# Nanobody design against a Hyphomicrobiaceae Tat pathway signal sequence domain protein

The target is a Tat pathway signal sequence domain protein from Hyphomicrobiaceae, or possibly one domain of it.

Target sequence: MLLLGLGTAVAEEGNIAIELNKLEAHDKDCRAYFVIDNKNDNSYETLKLDIVLFRPDGVIGQRFAVELAPLKAKKRTVKLFDVAGTACDEVGSFLINEVLECKADSGEVSDCLQDISVSSRTDNQLTK

Starting nanobody (VHH), numbered sequentially along the chain: QVQLAESGGGLVQAGGSLRLSCAASGRTFSSYVMGWFRQAPGKERDFVAGISQFGDETYYADSVKGRFTITRDNYKNTLYLQMDSLKPEDTAVYYCKGVLPFRPPGVPPGVWGQGTLVTVSS

Modelled complex:
């Protein structure tokens, strides 16, 4: 017989879902489309990420500090970024290496990386 | 987008030191690769020093290596240039520049400050 029995049956995905939706050539740059679904009741005033770009051969190419906020509570938001001087065929994958700063309307949040889930609709991976 | 304002320039004797500051507006400073450039009268604007968004990589023109140190404080949104062992050849208007390597559409790829004059007397 289960003691509490019950909460352990549910594995939580993170409540900040970040999807790499599309890579699109733009002049000499690669435009990355991110769909961010904030499923939390909190809005986020700051969500700064340390993002590492890997080349297709798996070697680290570039590292970026990126601000994804503002993110409204219970809302999907599209954020676009151009990777300067980089063609889309030079992009292998993206890694969310760390959360540099996370601040909700309720104050600082210390475990935002745990609350982030990642996915990709492209051949290029987005991981954490 | 960020706006940049330099300060700390002035007149100093050869062998002296100055620290330049570049204050950035807004909360996106940490996303910028930052640098210092200088322009002497009648000359091109030359690279002096650069620093990555995280502060862990720095780059220097040969003419200033060992004498100048670039740093940044992402909490205070400020870029610094410590200039030691100054020479009359260092006399120039010094500009800070920010470049976004991961750039939202519609934001300019780079931004310049207005400059601060450094004069090194012999």
């Amino acid at each position: 017989m289960l003691l509490l029995g019950l909460g352990t049956a549910v594995a939580e995905e993170g409540n900040i879902a970040i999807e790499l939706n599309k890579l699109e050539a733009h002049d000499k740059d690669c435009r990355a489309y991110f769909v961010i679904d904030n499923k939390n009741d909190n809005s986020y005033e700051t969500l700064k990420l340390d993002i590492v770009l890997f080349r297709p051969d798996g070697v680290i190419g570039q590292r970026f500090a990126v601000e994804l906020a503002p993110l409204k509570a219970k809302k999907r938001t599209v954020k676009l970024f151009d990777v300067a001087g980089t063609a889309c065929d030079e992009v292998g994958s993206f890694l969310i290496n760390e959360v540099l700063e996370c601040k909700a309307d309720s104050g600082e949040v210390s475990d935002c990386l745990q609350d982030i889930s990642v996915s990709s609709r492209t051949d290029n991976q987005l991981t954490k | 987008q960020v706006q940049l304002a330099e300060s700390g320039g002035g007149l100093v004797q050869a062998g002296g030191s100055l620290r330049l500051s570049c204050a950035a507006s807004g909360r996106t400073f940490s996303s910028y690769v930052m640098g210092w450039f200088r322009q002497a009268p009648g000359k091109e604007r030359d690279f002096v020093a650069g620093i990555s968004q995280f502060g862990d990589e720095t780059y220097y023109a040969d003419s200033v290596k060992g004498r100048f140190t670039i740093t940044r404080d992402n909490y205070k949104n400020t870029l610094y240039l410590q200039m030691d062992s100054l020479k009359p050849e260092d006399t120039a208007v010094y500009y800070c520049k920010g470049v976004l390597p991961f750039r939202p559409p519609g934001v300019p790829p780079g931004v310049w400050g207005q400059g601060t004059l450094v004069t090194v007397s012999s």

Every structure and outcome here is a computational prediction, and none has been measured in the lab.

Round 1. S31L+S52N ranks higher than the starting design and becomes the reference, the design on which mutations are made and against which they are compared. In CDR1, Ser31 hydrogen-bonds to the backbone of the target's Ala65, whereas Leu31 lies along target Ala65, Val66 and Glu67. Position 52 in CDR2 makes no steady contact as either Ser or Asn. The neighboring binder residue Gln53 trades a hydrogen bond to the backbone of target Arg63 for contact with Ala65. Covering more of this strand with a nonpolar side chain is a plausible source of the gain, although the two mutations are not tested separately.

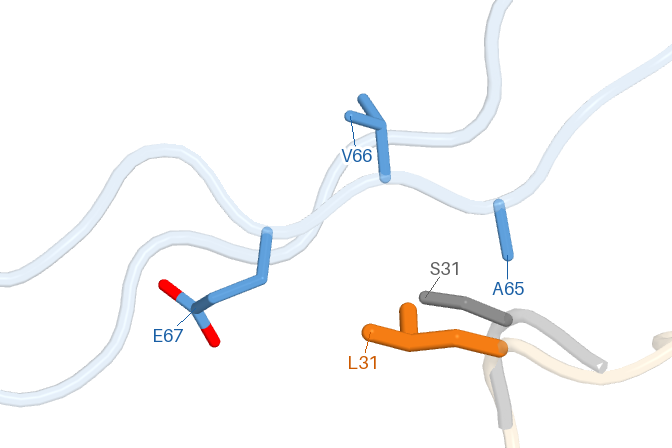
S31L beside target Ala65, Val66 and Glu67, with the old side chain in gray, the new one in orange and target residues in blue. Here and below, any dashes link polar atoms that lie close in one sampled model; the text follows the consensus of the predictions, so the two can differ.

Round 2. With F102H, predicted binding is much weaker, and the reference is unchanged. Phe102 in CDR3 sits among six hydrophobic target residues: Phe34, Phe64, Val66, Phe81, Val83 and Phe94. His102 keeps only Phe64 and Val66 and adds a hydrogen bond to the backbone of Ala65, while the binder's Gln53 loses its contact with Ala65. The smaller, more polar ring appears to be a poor substitute in such an oily pocket, and one hydrogen bond does not make up the difference.

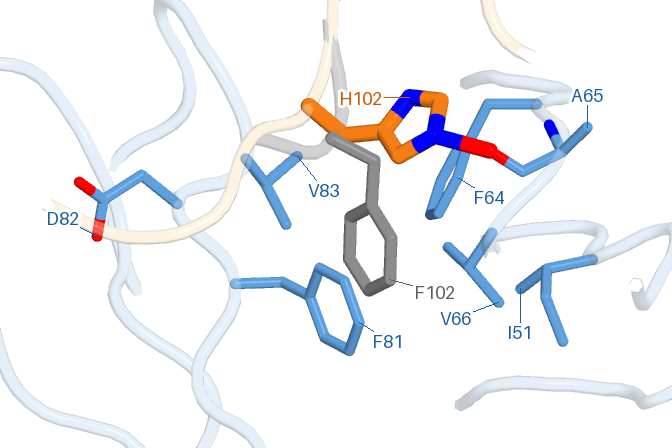
F102H among target Ile51, Phe64, Ala65, Val66, Phe81, Asp82 and Val83.

Round 3. F54Y+P101Y+R103Y is computed to be strongly unfavorable and is dropped. In CDR2, Tyr54 keeps most of the contacts of Phe54 and adds hydrogen bonds to target Asp50 and the backbone of Phe64. In CDR3, Tyr101 preserves the contact with Phe64 and the backbone hydrogen bond to Ala84 that Pro101 makes. Tyr103 still pairs with the backbone of target Asp82 and rests against Asp82 and Ala84, but it offers Asp29 only a hydrogen bond where Arg103 forms a salt bridge. The binder's Leu31 also loses touch with Glu67. Losing the charge pair may matter, as may the cost of burying new hydroxyl groups, but no single mutation can be blamed.

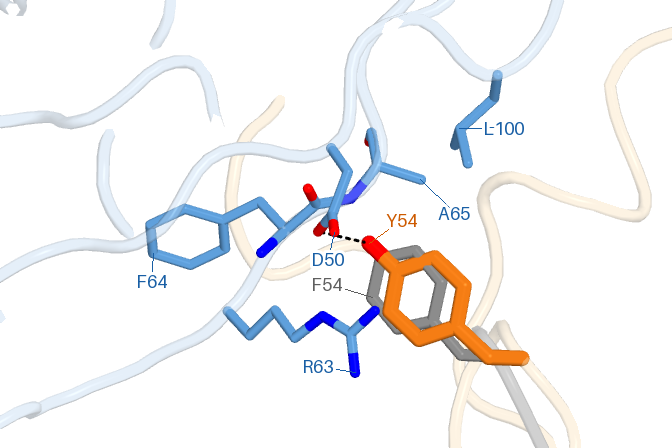
F54Y with target Asp50, Arg63, Phe64, Ala65 and Leu100.

Round 4. P105A ranks about level with the reference and is not kept. Pro105 in CDR3 rests against the target's Arg31 and Leu80. Ala105 gives up Arg31 but stays on Leu80 and forms a backbone hydrogen bond with it, and the binder's Arg103 settles against Asp82. Unlike proline, alanine has a backbone NH to donate, so the new bond may offset the loss of the ring.

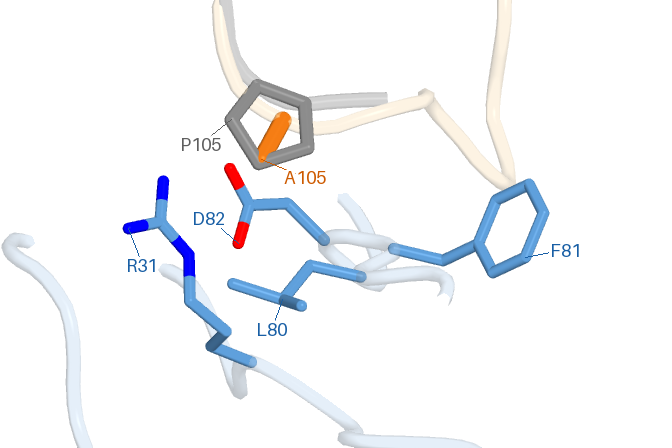
P105A near target Arg31, Leu80, Phe81 and Asp82.

Round 5. F54T+D56L is predicted to diminish binding sharply, so the reference stands. Phe54 spans the target's Asp50, Arg63, Phe64, Ala65 and Leu100, and Asp56 forms a salt bridge with Arg63. Neither Thr54 nor Leu56 holds a steady contact. The binder's Gln53 picks up Phe64 and a hydrogen bond to the backbone of Ala65, which seems small compensation for losing both a broad aromatic contact and a charge pair from CDR2.

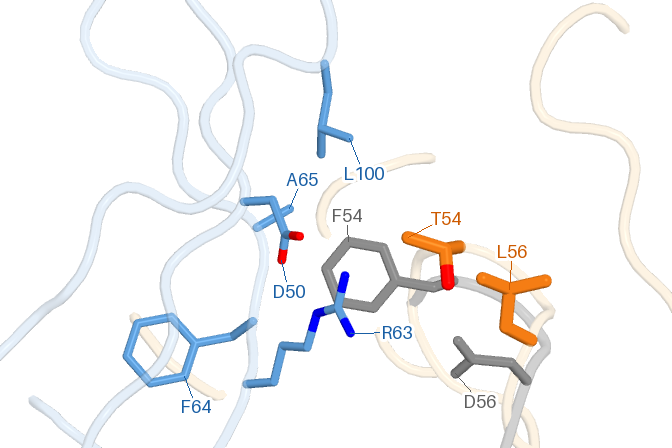
F54T and D56L with target Asp50, Arg63, Phe64, Ala65 and Leu100.

Round 6. G110D leaves predicted binding essentially unchanged and is not carried forward. This CDR3 position has no steady contact with the target as either Gly or Asp, which probably explains why the added charge is tolerated.

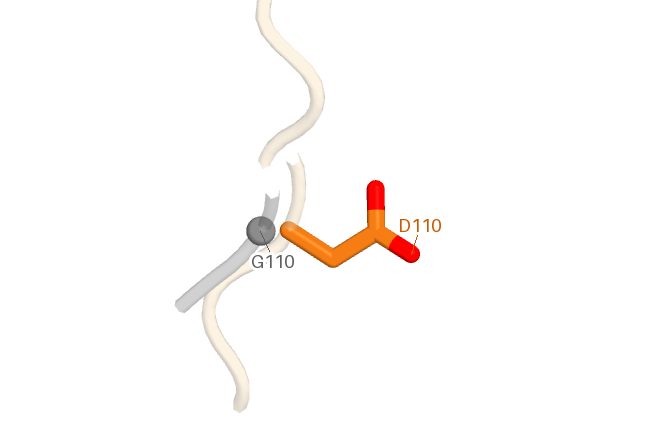
G110D, with no target residue close enough to be drawn.

Round 7. S30G is computed to be roughly neutral, and the reference keeps its serine. Ser30 in CDR1 hydrogen-bonds to the target's Lys48, while Gly30 loses that bond and only grazes Ala65. The bond therefore seems to contribute little, as is common when water can satisfy both partners.

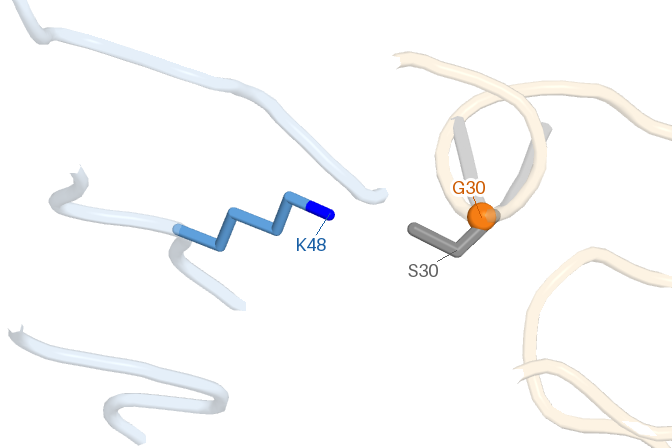
S30G next to target Lys48.

Round 8. The S30T+F54L+D56E variant is predicted to bind far more weakly and is set aside. Thr30 retains the hydrogen bond to target Lys48, and Glu56 retains the salt bridge with Arg63. Leu54, however, only brushes Asp50, Arg63 and Leu100 and no longer reaches Phe64 or Ala65. As in round 5, the binder's Gln53 takes up contacts with those two target residues. Since the other two positions keep their interactions, F54L is the likeliest cause, which suggests that this patch needs a broad, flat ring and not merely a hydrophobic side chain.

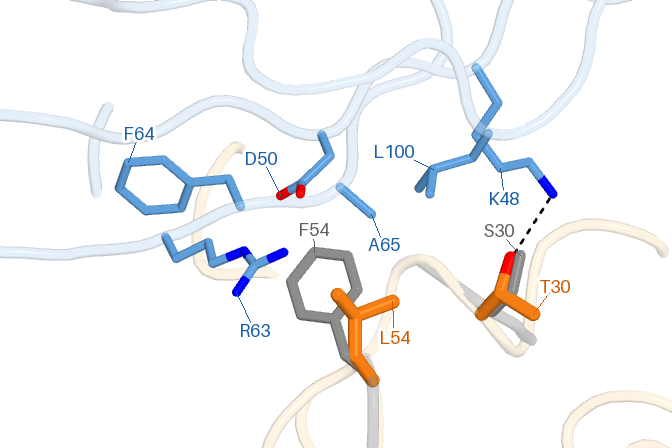
F54L and S30T with target Lys48, Asp50, Arg63, Phe64, Ala65 and Leu100.

Round 9. P109L is predicted to boost binding, and the reference now carries it along with S31L+S52N. Pro109 in CDR3 makes no steady contact, and Leu109 just reaches Ala84 in a target loop. So faint a contact hardly explains the gain. Removing a proline may also let CDR3 settle differently, but that is conjecture.

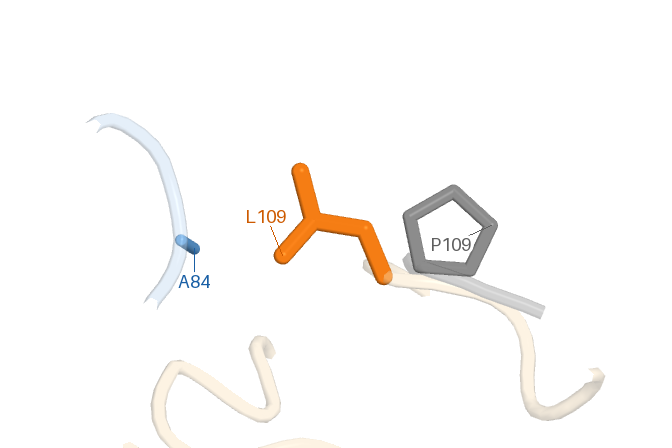
P109L near target Ala84.

Round 10. F54P+R103Y ranks far lower than the reference and is discarded. The variant cannot be placed on the target with confidence, so its new contacts are unknown. It gives up the binder's Phe54 ring, which covers target Asp50, Arg63, Phe64, Ala65 and Leu100, and the Arg103 charge, which pairs with Asp29. Proline also restricts the CDR2 backbone. Weakening two loops at once plausibly leaves too little to define the binding mode.

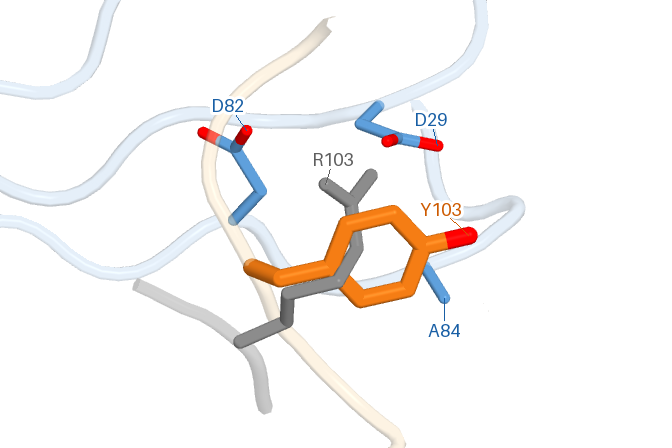
R103Y with target Asp29, Asp82 and Ala84, shown with the variant laid onto the earlier design's pose.

Round 11. For N52S+R103Y+G110D, predicted binding is much weaker, and the reference stays. Ser52 loses the faint contact that Asn52 now makes with target Arg63, and Asp110 remains clear of the target. The pose shifts: in place of the Arg103 salt bridge to Asp29 and backbone bond to Asp82, Tyr103 hydrogen-bonds to Arg31, Asp82 and the backbone of Leu80, lying against the latter two. The binder's Pro101 gains Phe81, but Ser30 loses Lys48, and Phe54 loses Asp50 and Leu100. Ser52 is the starting residue and G110D was neutral in round 6, so R103Y is the main suspect. Arginine may help hold CDR3 in register on the target.

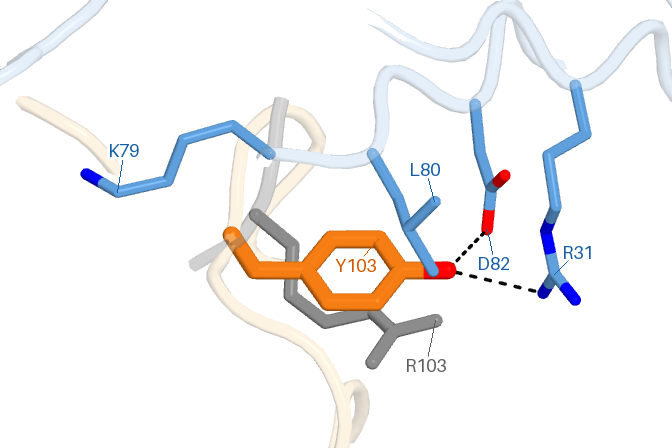
R103Y with target Arg31, Lys79, Leu80 and Asp82, shown with the old binder laid onto the new pose.

Round 12. L100N+P105A+V107T is computed to be favorable, and all three CDR3 mutations join the reference. Ala105 keeps the contacts of Pro105 with target Arg31 and Leu80 and adds the backbone hydrogen bond to Leu80. Binder positions 100 and 107 make no steady contact before or after. Because P105A alone was neutral on an earlier reference, the new bond cannot simply take the credit. The two polar replacements may suit the loop's shape or its exposure to water, but the contacts do not settle this.

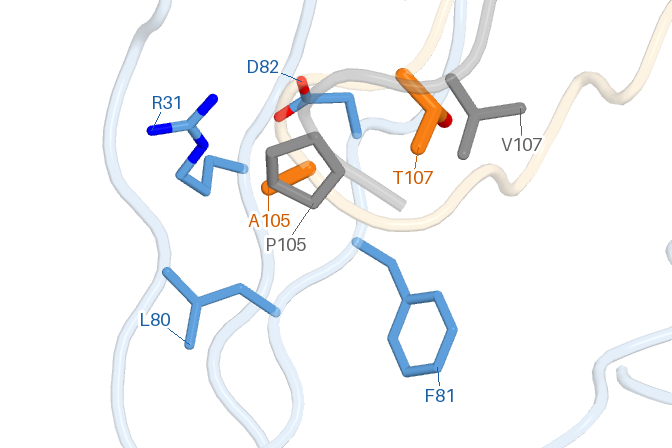
P105A and V107T with target Arg31, Leu80, Phe81 and Asp82.

Round 13. D56W+F102P+R103L ranks far lower and is not adopted. No reliable placement on the target emerges, so only what is removed can be described: the binder's Asp56 salt bridge to Arg63, the Phe102 ring in the hydrophobic pocket, and the Arg103 salt bridge to Asp29. Given round 2, losing Phe102 could be enough on its own, though the three effects cannot be separated.

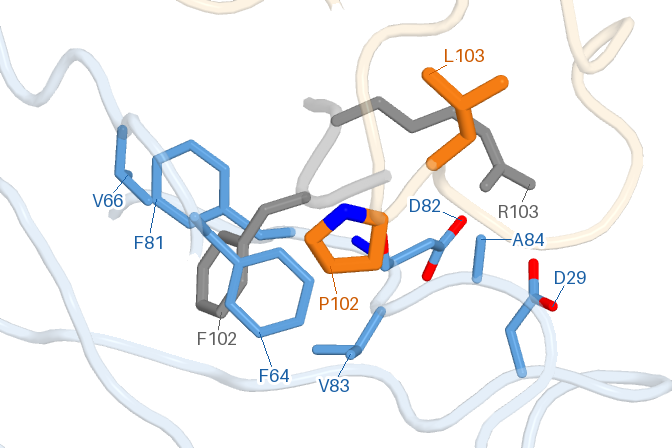
F102P and R103L with target Asp29, Phe64, Val66, Phe81, Asp82, Val83 and Ala84, shown with the variant laid onto the earlier design's pose.

Round 14. S30N makes no appreciable difference to the ranking and is left out. Like Ser30, Asn30 hydrogen-bonds to the target's Lys48, and it also leans against that residue. Together with round 7, this suggests that neither removing nor extending the Lys48 contact matters much.

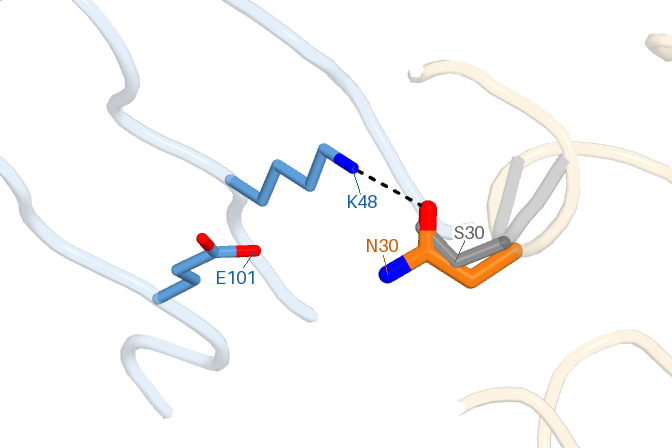
S30N near target Lys48 and Glu101.

Round 15. L31M+R103K is predicted to bind more weakly than the reference, which is retained. Met31 keeps the Leu31 contacts with target Ala65, Val66 and Glu67 and also reaches Lys48. Lys103 preserves the backbone bond and side-chain contact with Asp82, but its salt bridge goes to Asp82 instead of Asp29. Positive charge alone may be insufficient here, with the longer reach and forked tip of arginine better suited to Asp29. The more flexible methionine could also contribute to the loss.

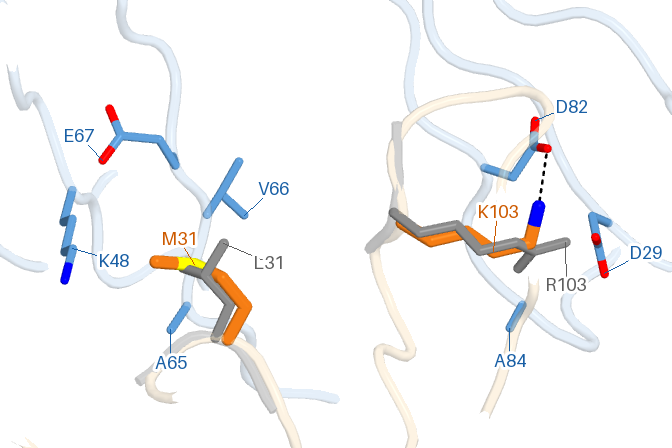
R103K and L31M with target Asp29, Lys48, Ala65, Val66, Glu67, Asp82 and Ala84.

Round 16. R27W+S30Q+A105K is computed to be unfavorable and is not kept. In CDR1, Arg27 only skims target Glu45 and Lys48, and Trp27 makes no steady contact. Gln30 trades the hydrogen bond to Lys48 for glancing contacts with target Lys48, Ala65 and Leu100. Lys105 retains the interactions of Ala105 but brings a positive charge close to the target's Arg31. That repulsion is a reasonable explanation, although the CDR1 mutations may share responsibility.

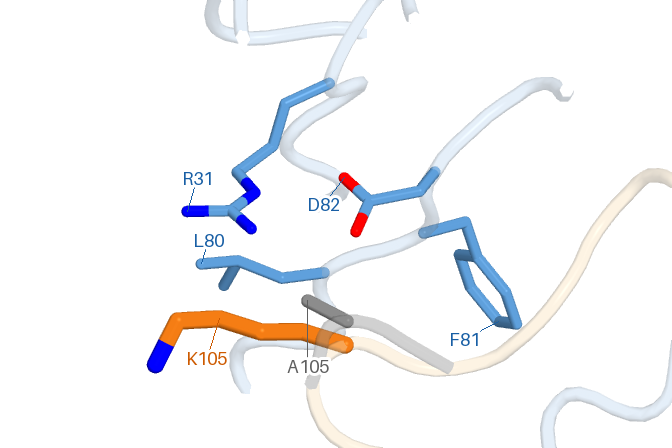
A105K with target Arg31, Leu80, Phe81 and Asp82.

The best design overall is the reference from round 12, which carries S31L+S52N+L100N+P105A+V107T+P109L. It ranks far higher than the starting design, and its interface is predicted with confidence.

Final sequence: QVQLAESGGGLVQAGGSLRLSCAASGRTFSLYVMGWFRQAPGKERDFVAGINQFGDETYYADSVKGRFTITRDNYKNTLYLQMDSLKPEDTAVYYCKGVNPFRPAGTPLGVWGQGTLVTVSS

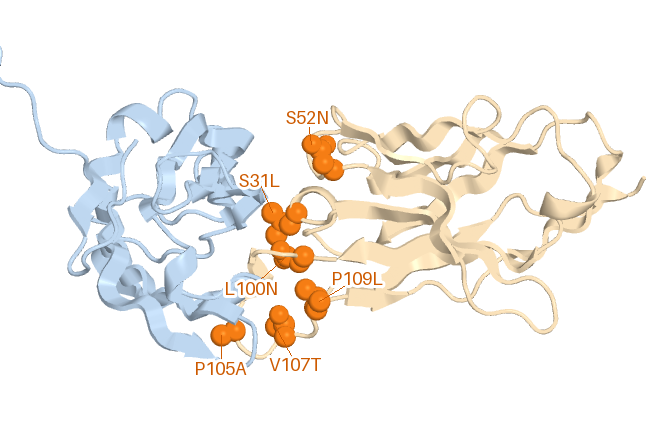
The whole final complex, with the target in pale blue, the binder in pale orange and the side chains that differ from the start as orange spheres.

The predictions favor a binder that meets the target's strands with two phenylalanines, each with a salt bridge nearby. The clearest case is Phe102, in the hydrophobic pocket of target Phe34, Phe64, Val66, Phe81, Val83 and Phe94. Phe54 covers the patch formed by Asp50, Arg63, Phe64, Ala65 and Leu100. Arg103 pairs with target Asp29, and Asp56 with Arg63. Every variant that replaces Phe54, Asp56 or Arg103 ranks lower, though always in company with other mutations.

Around these anchors, the favored design places Leu31 along target Ala65 to Glu67 and Pro104 against Phe81, and binder residues 101, 103 and 105 form backbone hydrogen bonds with target Ala84, Asp82 and Leu80. Position 105 suits a compact, uncharged residue. Position 30 tolerates Gly or Asn, and position 110 tolerates Asp. Mutations in the barely engaged part of CDR3, such as P109L, can also help for reasons the contacts leave open. The predictions argue against a smaller or more polar residue at 102, loss of the phenyl ring at 54 or addition of a hydroxyl to it, replacement of Arg103 even by lysine, and a positive charge beside the target's Arg31.